# Tuning a minibinder against ribosomal protein S3AE

The target was ribosomal protein S3AE from Pseudomonadota, or possibly one domain of it. The site considered here spanned its C-terminal helix and tail and a neighbouring strand and loop.

Target sequence: MTAPFPIRKECPPGACICERERLLQDIDADLRVLQLTLQEEKRLVERLENLVDLADLERMQARLHAQLGITLRIAPSLNEVRSMRGIGIVVDEQSGLCRKTRQAIPAAIRRSLEQRPEIAYAILNGNDLLRDA

Starting minibinder, 94 residues: GEEMTEEERRRRRRRRREEEEEEEEEDAGDNGRFFAGMSLDEMIRWLENILQDAERFIRRQGGSGSVAEERAIAARIRAKLRRLRRRRAAAAAA

Every structure and outcome here was computed by a prediction model, not measured. A script chose the swaps, and each variant was compared with the parent sequence, meaning the best design so far.

## 1. p.Phe35Tyr/p.Ile50Ala/p.Arg76Lys/p.Ile77Ala

The starting binder had no reliable placement, so loop residue Phe35 and these helical residues had no known partners. The variant complex was predicted to hold together less tightly. It too lacked a trustworthy structure, leaving the loss unexplained.

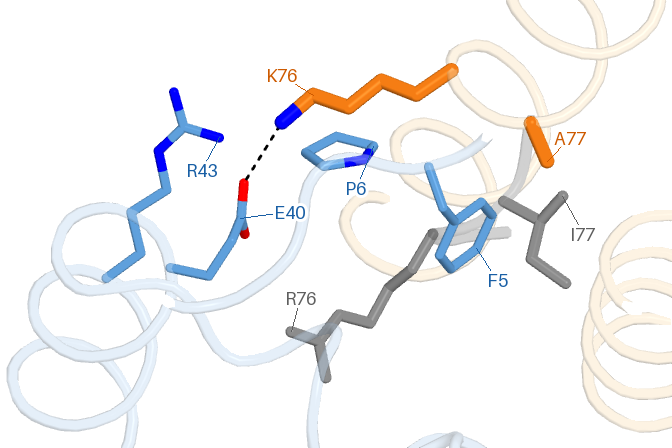
Swaps p.Arg76Lys/p.Ile77Ala, with old side chains gray, new ones orange, and target Phe5, Pro6, Glu40 and Arg43 blue. The close-ups each come from a single predicted structure, whose polar contacts are dashed; a bond that most other predictions lack is treated as absent in the text.

## 2. p.Gly29Ser/p.Ala79Lys

Binder Gly29, in the loop, and Ala79, in helix 3, had no assignable contacts. The variant was predicted to bind about equally well. Its position stayed uncertain, and the parent sequence was kept.

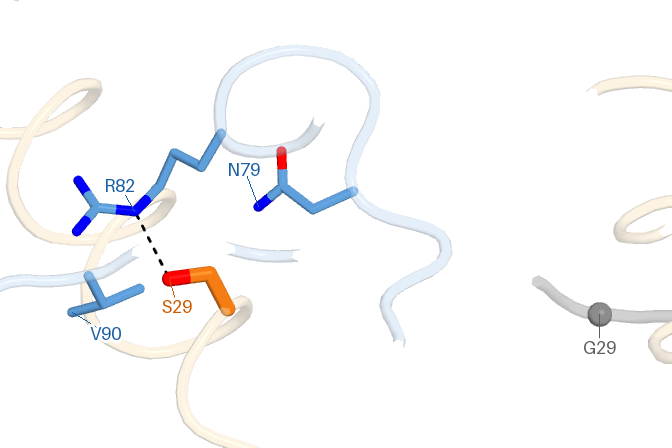
Swap p.Gly29Ser with target Asn79, Arg82 and Val90.

## 3. p.Asn31Asp/p.Phe34Tyr/p.Asn49Leu/p.Glu69Ala

These positions, in the binder's loop and helices 2 and 3, had no established partners. With the swaps, the binder was expected to bind less tightly. No dependable interface emerged to show why.

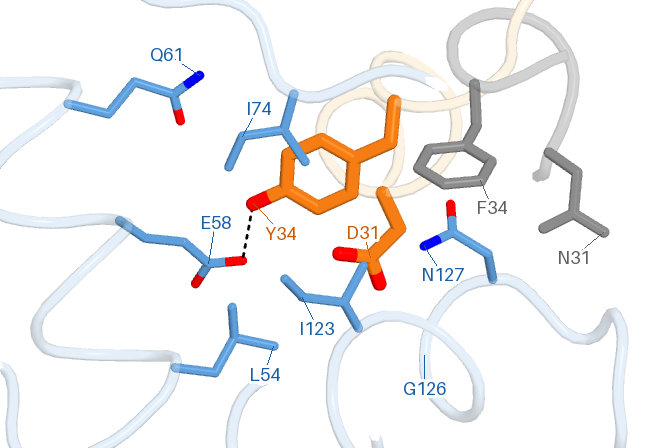
Swaps p.Asn31Asp/p.Phe34Tyr with target Leu54, Glu58, Ile123 and Asn127.

## 4. p.Phe57Leu/p.Ile77Asn/p.Arg83Ser

What binder Phe57 (helix 2), Ile77 and Arg83 (helix 3) touched was unknown. The modelled complex was weaker, and its geometry remained unclear. Asparagine suits helices poorly, but no contacts could confirm that explanation.

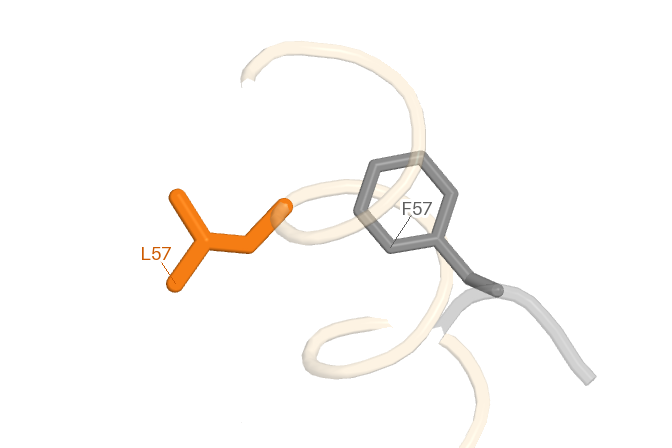
Swap p.Phe57Leu, with no target residue close enough to draw.

## 5. p.Asp30Asn/p.Phe34Tyr/p.Glu69Phe/p.Lys80Tyr

These loop and helix 3 residues likewise had no defined contacts. The variant probably bound worse, according to the prediction. Extra aromatic rings did not settle its placement, and the starting design remained the parent sequence.

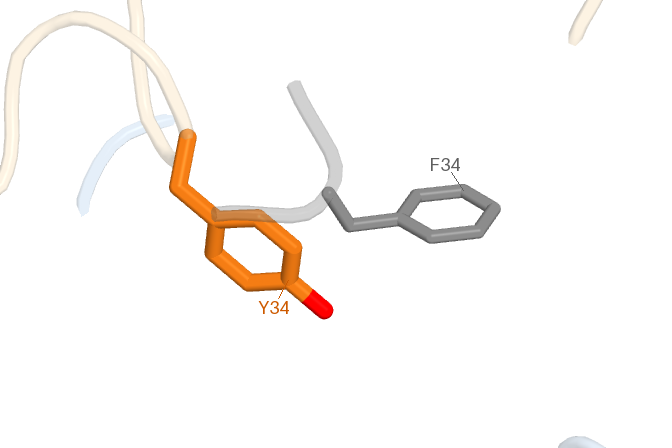
Swap p.Phe34Tyr, with no target residue within drawing range.

## 6. p.Gly32His/p.Asp53Pro/p.Glu69Met/p.Glu70Ile

A loop glycine and three acidic helix residues were replaced, none with known partners. With these swaps, the binder was expected to bind more tightly, and it became the parent sequence.

A credible interface appeared. Binder His32 lay against target Asp128 and Leu129, Pro53 against target Arg85, and Met69 and Ile70 against target Glu118. Removing negative charges beside that glutamate may have relieved repulsion, though no swap was tested alone.

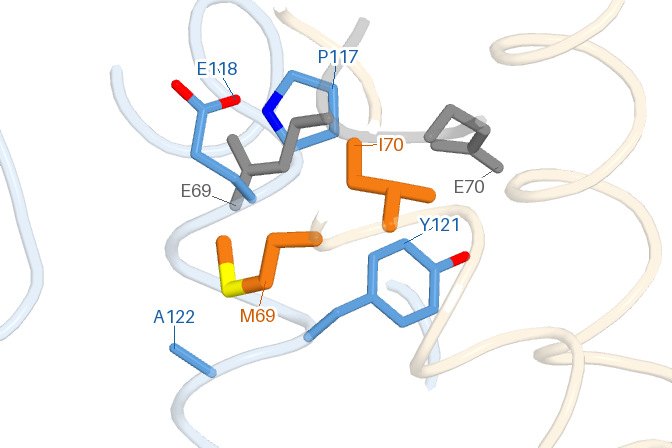
Swaps p.Glu69Met/p.Glu70Ile with target Pro117, Glu118, Tyr121 and Ala122.

## 7. p.Met69Ile/p.Arg76Lys

In helix 3, binder Met69 touched target Glu118, while Arg76 hydrogen-bonded to target Asn125 and the Leu130 backbone. The complex was predicted to be tighter, and both swaps were kept.

Binder Ile69 still touched Glu118, and Lys76 kept the Asn125 bond but not the backbone one. Binder Ile77 gained target Tyr121 as Ile50 left target Leu124. These trades did not clearly explain the gain.

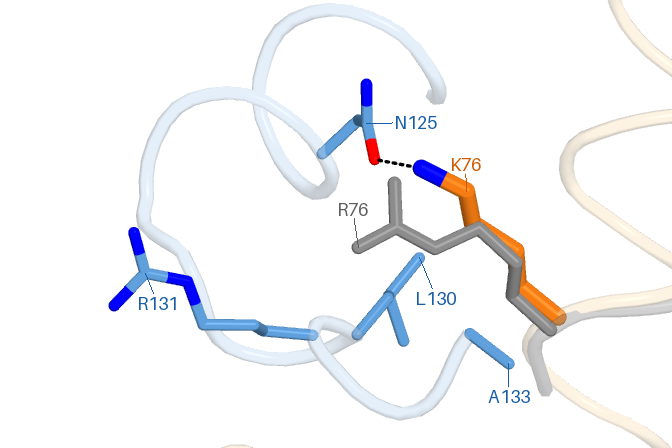
Swap p.Arg76Lys with target Asn125, Leu130, Arg131 and Ala133.

## 8. p.Phe34Met/p.Phe57Met/p.Ile70His

Binder Phe34 nestled among target Pro76, Ser77, Leu78 and Leu129. Binder Phe57 touched target Pro117, and Ile70 covered target Pro117, Glu118 and Tyr121. The variant was predicted to bind far worse. It could no longer be placed reliably, perhaps because hydrophobic packing was disturbed at both ends of the site.

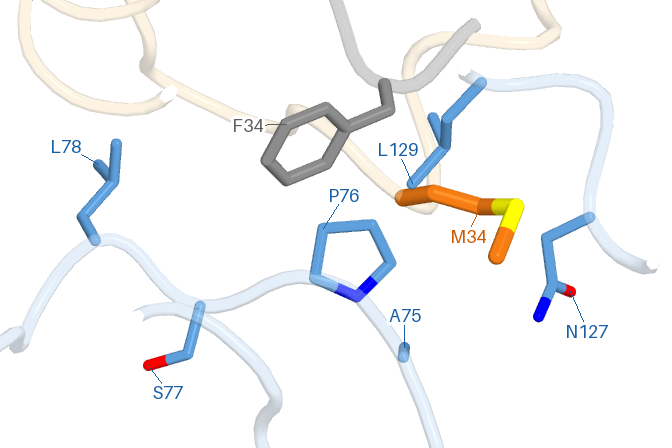
Swap p.Phe34Met with target Pro76, Ser77, Leu78 and Leu129.

## 9. p.Glu26Lys/p.Phe57Arg

Binder loop residue Glu26 rested against target Asp132, and Phe57 against target Pro117. With these swaps, much weaker binding was expected. The defined interface disappeared. Charged arginine plausibly made a poor substitute for a ring against proline, though the lysine may have contributed.

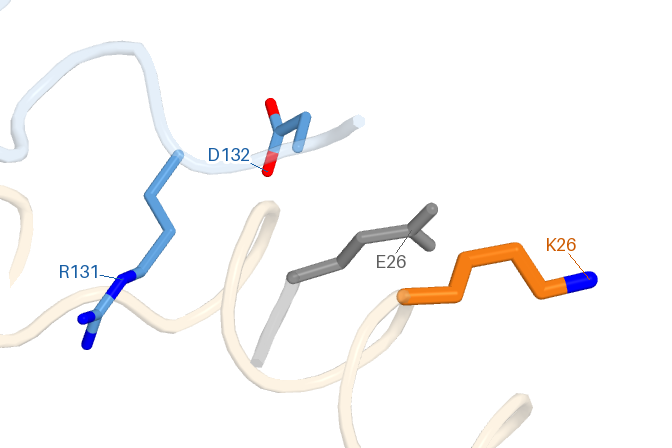
Swap p.Glu26Lys with target Arg131 and Asp132.

## 10. p.Ala28Pro/p.Gly29Ser/p.Phe34Leu

In the binder's loop, Ala28 had no lasting contact, Gly29 grazed target Asp128 and Arg131, and Phe34 occupied the patch around target Leu78. The modelled complex was tighter, and all three swaps were carried forward.

Binder Leu34 kept the same partners, and Ser29 hydrogen-bonded to the backbone of target Leu129. That bond, or a loop stiffened by proline, may have outweighed binder Trp46 losing target Ser77, Gly86 and Leu124.

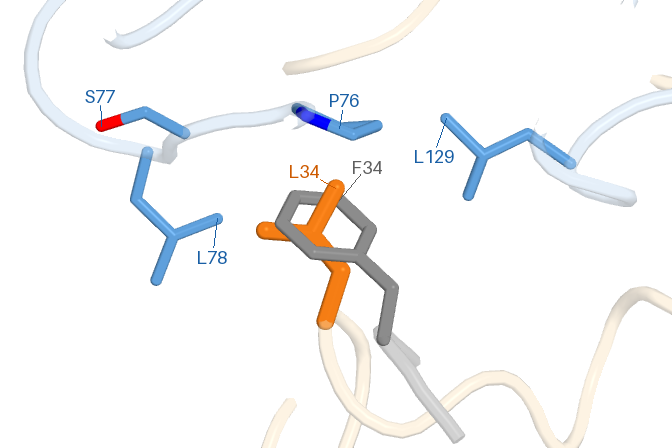
Swap p.Phe34Leu with target Pro76, Ser77, Leu78 and Leu129.

## 11. p.Glu22Tyr/p.Lys76Leu

Binder Glu22, in helix 1, had no regular partner, whereas Lys76 hydrogen-bonded to target Asn125 and now formed a salt bridge with target Asp132. Predicted binding was far worse.

Binder Tyr22 found no partner, and Leu76 kept only the packing on target Leu130. Binder Ser29 also lost its hydrogen bond, and Ile77 lost target Tyr121. Leucine's inability to make lysine's polar contacts was the likeliest cause.

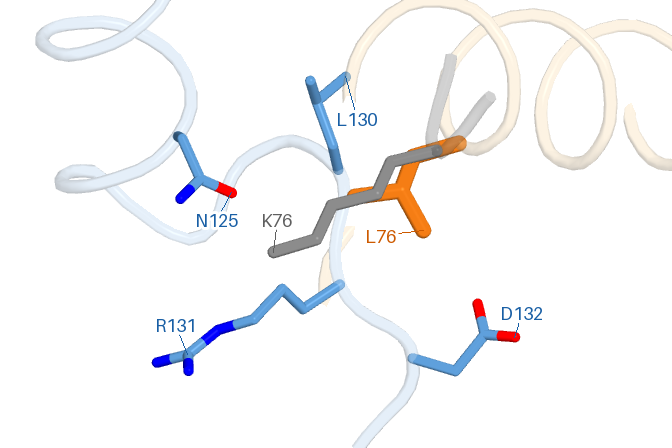
Swap p.Lys76Leu with target Asn125, Leu130, Arg131 and Asp132.

## 12. p.Ser29His/p.Phe35Leu/p.Pro53Trp/p.Ile73Met

Binder Ser29 and Phe35 held target Leu129, Pro53 brushed target Arg85 and Tyr121, and Ile73, in helix 3, met target Tyr121 and Asn125. With these swaps, the binder was expected to bind much less tightly.

The binder shifted. Its Leu35 reached target Pro76 and Leu78, Trp53 leaned on target Arg85, and Met73 kept only target Tyr121. Binder His29 and His32 released the target's tail, which apparently cost more than the new contacts repaid.

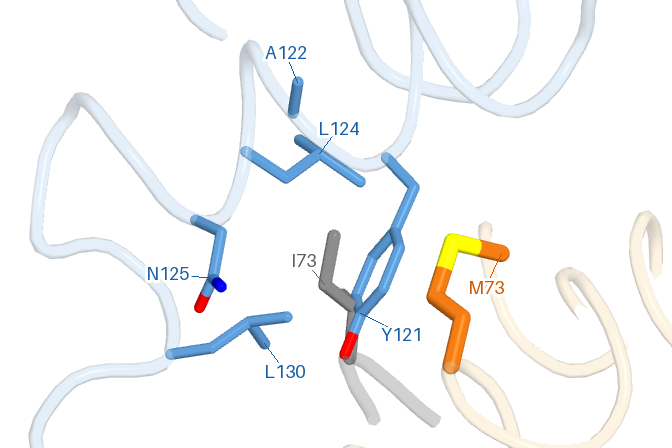
Swap p.Ile73Met with target Tyr121, Leu124, Asn125 and Leu130.

## 13. p.Asp27Arg/p.Phe57Leu/p.Ser66Gln/p.Lys76Glu

Binder Asp27, Phe57, Ser66 and Lys76 met target Arg131, Pro117, Glu118 and Asp132, respectively. The computed complex was far weaker, with no dependable arrangement. The reversals at binder positions 27 and 76 would each bring like charges together, a plausible cause.

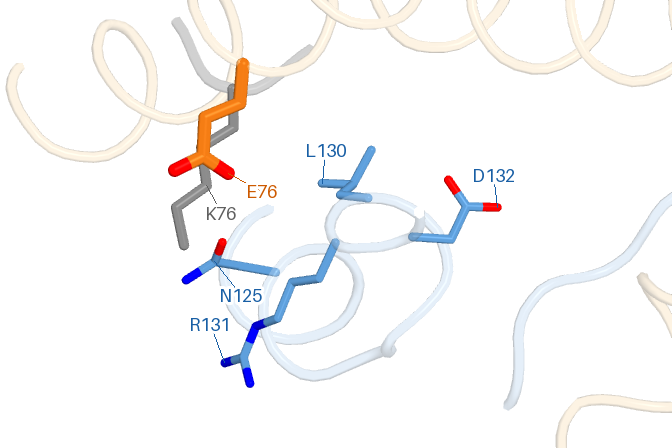
Swap p.Lys76Glu with target Asn125, Leu130, Arg131 and Asp132.

## 14. p.Ser29Gln/p.His32Met/p.Ile77Ser

Binder Ser29 and His32 hydrogen-bonded to the target backbone at Leu129 and Asn127, while Ile77 touched target Tyr121 and Leu130. The variant was predicted to bind far worse. Its placement became uncertain, possibly because methionine could not replace histidine's bond and serine offered little hydrophobic surface.

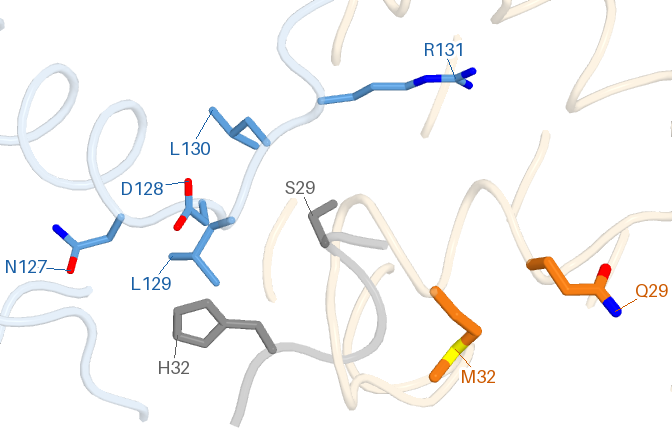
Swaps p.Ser29Gln/p.His32Met with target Asn127 through Arg131.

## 15. p.Leu34Phe/p.Trp46Met

Binder Leu34 sat in the patch around target Leu78, and Trp46, in helix 2, covered target Leu78 and Val81. With these swaps, much looser binding was expected, and no clear interface survived. Earlier parent sequences had docked with Phe34, so suspicion fell mainly on losing the broad tryptophan ring.

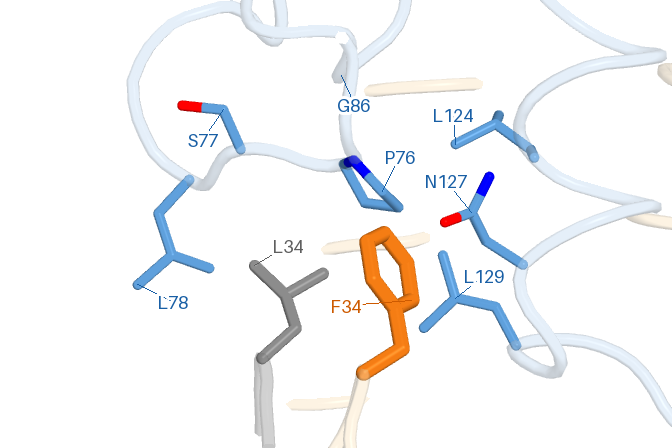
Swap p.Leu34Phe with target Pro76, Ser77, Leu78 and Leu129.

## 16. p.Glu23Met/p.Glu25Ala/p.Ile50His/p.Lys80Arg

Binder Glu23 and Glu25 made little or no contact. Binder Ile50 touched target Arg85 and bonded through its own backbone to target Tyr121, while Lys80 bonded to the target's Leu129 backbone. The predicted complex was far weaker and poorly defined. Changing the two engaged residues seemed the likelier cause.

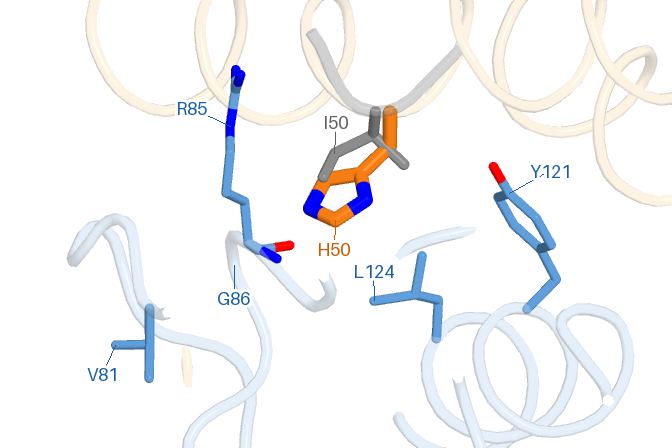
Swap p.Ile50His with target Val81, Arg85, Tyr121 and Leu124.

## 17. p.Ser66Gly/p.Ala72Pro

In helix 3, binder Ser66 lay against target Glu118, and Ala72 had no consistent partner. The variant was predicted to bind far better and became the parent sequence.

Binder Gly66 only skimmed that glutamate, and Pro72 gained no partner, so contacts did not explain the improvement. Both residues usually destabilize helices, and might have reshaped the start of this one.

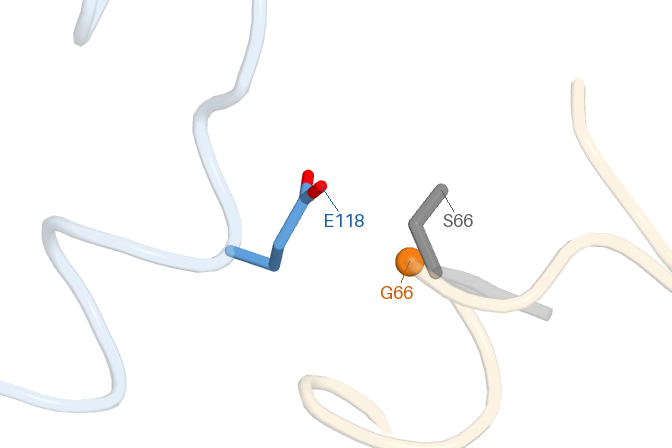
Swap p.Ser66Gly with target Glu118.

## 18. p.Glu25Tyr/p.His32Leu/p.Ala54Ile

Binder Glu25 grazed target Arg131, His32 held target Asn127 through Leu129, and Ala54, in helix 2, sat against target Tyr121. With these swaps, the binder was expected to bind much less tightly. It lost its defined position, perhaps because leucine lacked histidine's hydrogen bond or isoleucine crowded the target's tyrosine.

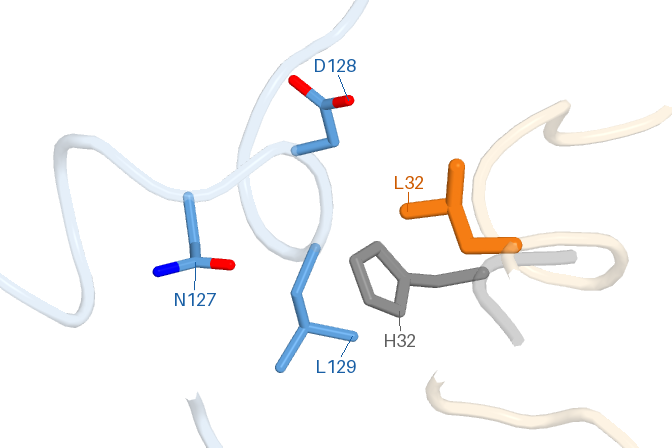
Swap p.His32Leu with target Asn127, Asp128 and Leu129.

## 19. p.Leu47Tyr/p.Ile50Val/p.Ala79Lys

Binder Leu47 (helix 2) and Ala79 had no stable contacts, while Ile50 met target Arg85 and Tyr121. The modelled complex was far weaker.

Binder Tyr47 bonded to the target's Leu129 backbone, Val50 touched target Tyr121 and Leu124, and Lys79 paired with target Asp132. Binder Trp46 also gained contacts, but it and Asn49 left target Val81, and binder Ser29 lost its hydrogen bond. New contacts may have displaced more useful ones.

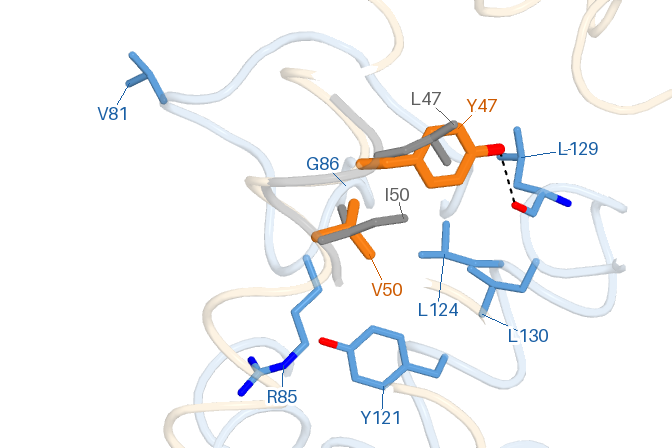
Swaps p.Leu47Tyr/p.Ile50Val with target Val81, Arg85, Tyr121, Leu124 and Leu129.

## What this target wants from a binder

The best design was variant 17, which included the swaps from variants 6, 7 and 10. It had a confidently modelled interface and was predicted to bind far better than the start.

Final sequence: GEEMTEEERRRRRRRRREEEEEEEEEDPSDNHRLFAGMSLDEMIRWLENILQPAERFIRRQGGSGGVAIIRPIAAKIRAKLRRLRRRRAAAAAA

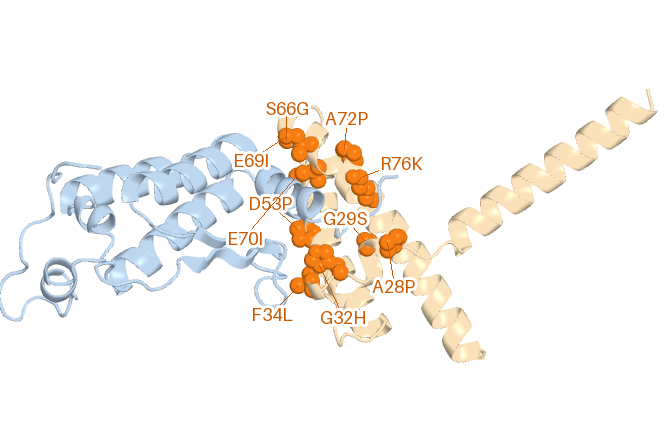
The final complex, with the target pale blue, the binder pale orange, and side chains that differ from the start as orange spheres.

The predictions favored hydrophobic cover on two patches. Binder Leu34, Met38 and Trp46 gathered around target Leu78, while binder Phe57 and isoleucines 69, 70, 73 and 77 lined the target helix from Pro117 to Asn125. Binder Ile50 and the small Ala54 offered their backbones to target Tyr121.

Along the target's tail, they favored polar partners: binder Ser29, His32 and Lys80 for backbone hydrogen bonds, and a positive side chain at position 76 for target Asn125 and Asp132.

They disfavored variants that removed the binder's Trp46 or Phe57 rings, its charge at 76 or its loop's hydrogen bonds, or that put polar residues at 50, 70 or 77. Acids facing target Glu118 also looked best avoided. Because swaps always came in groups, each preference remained an inference.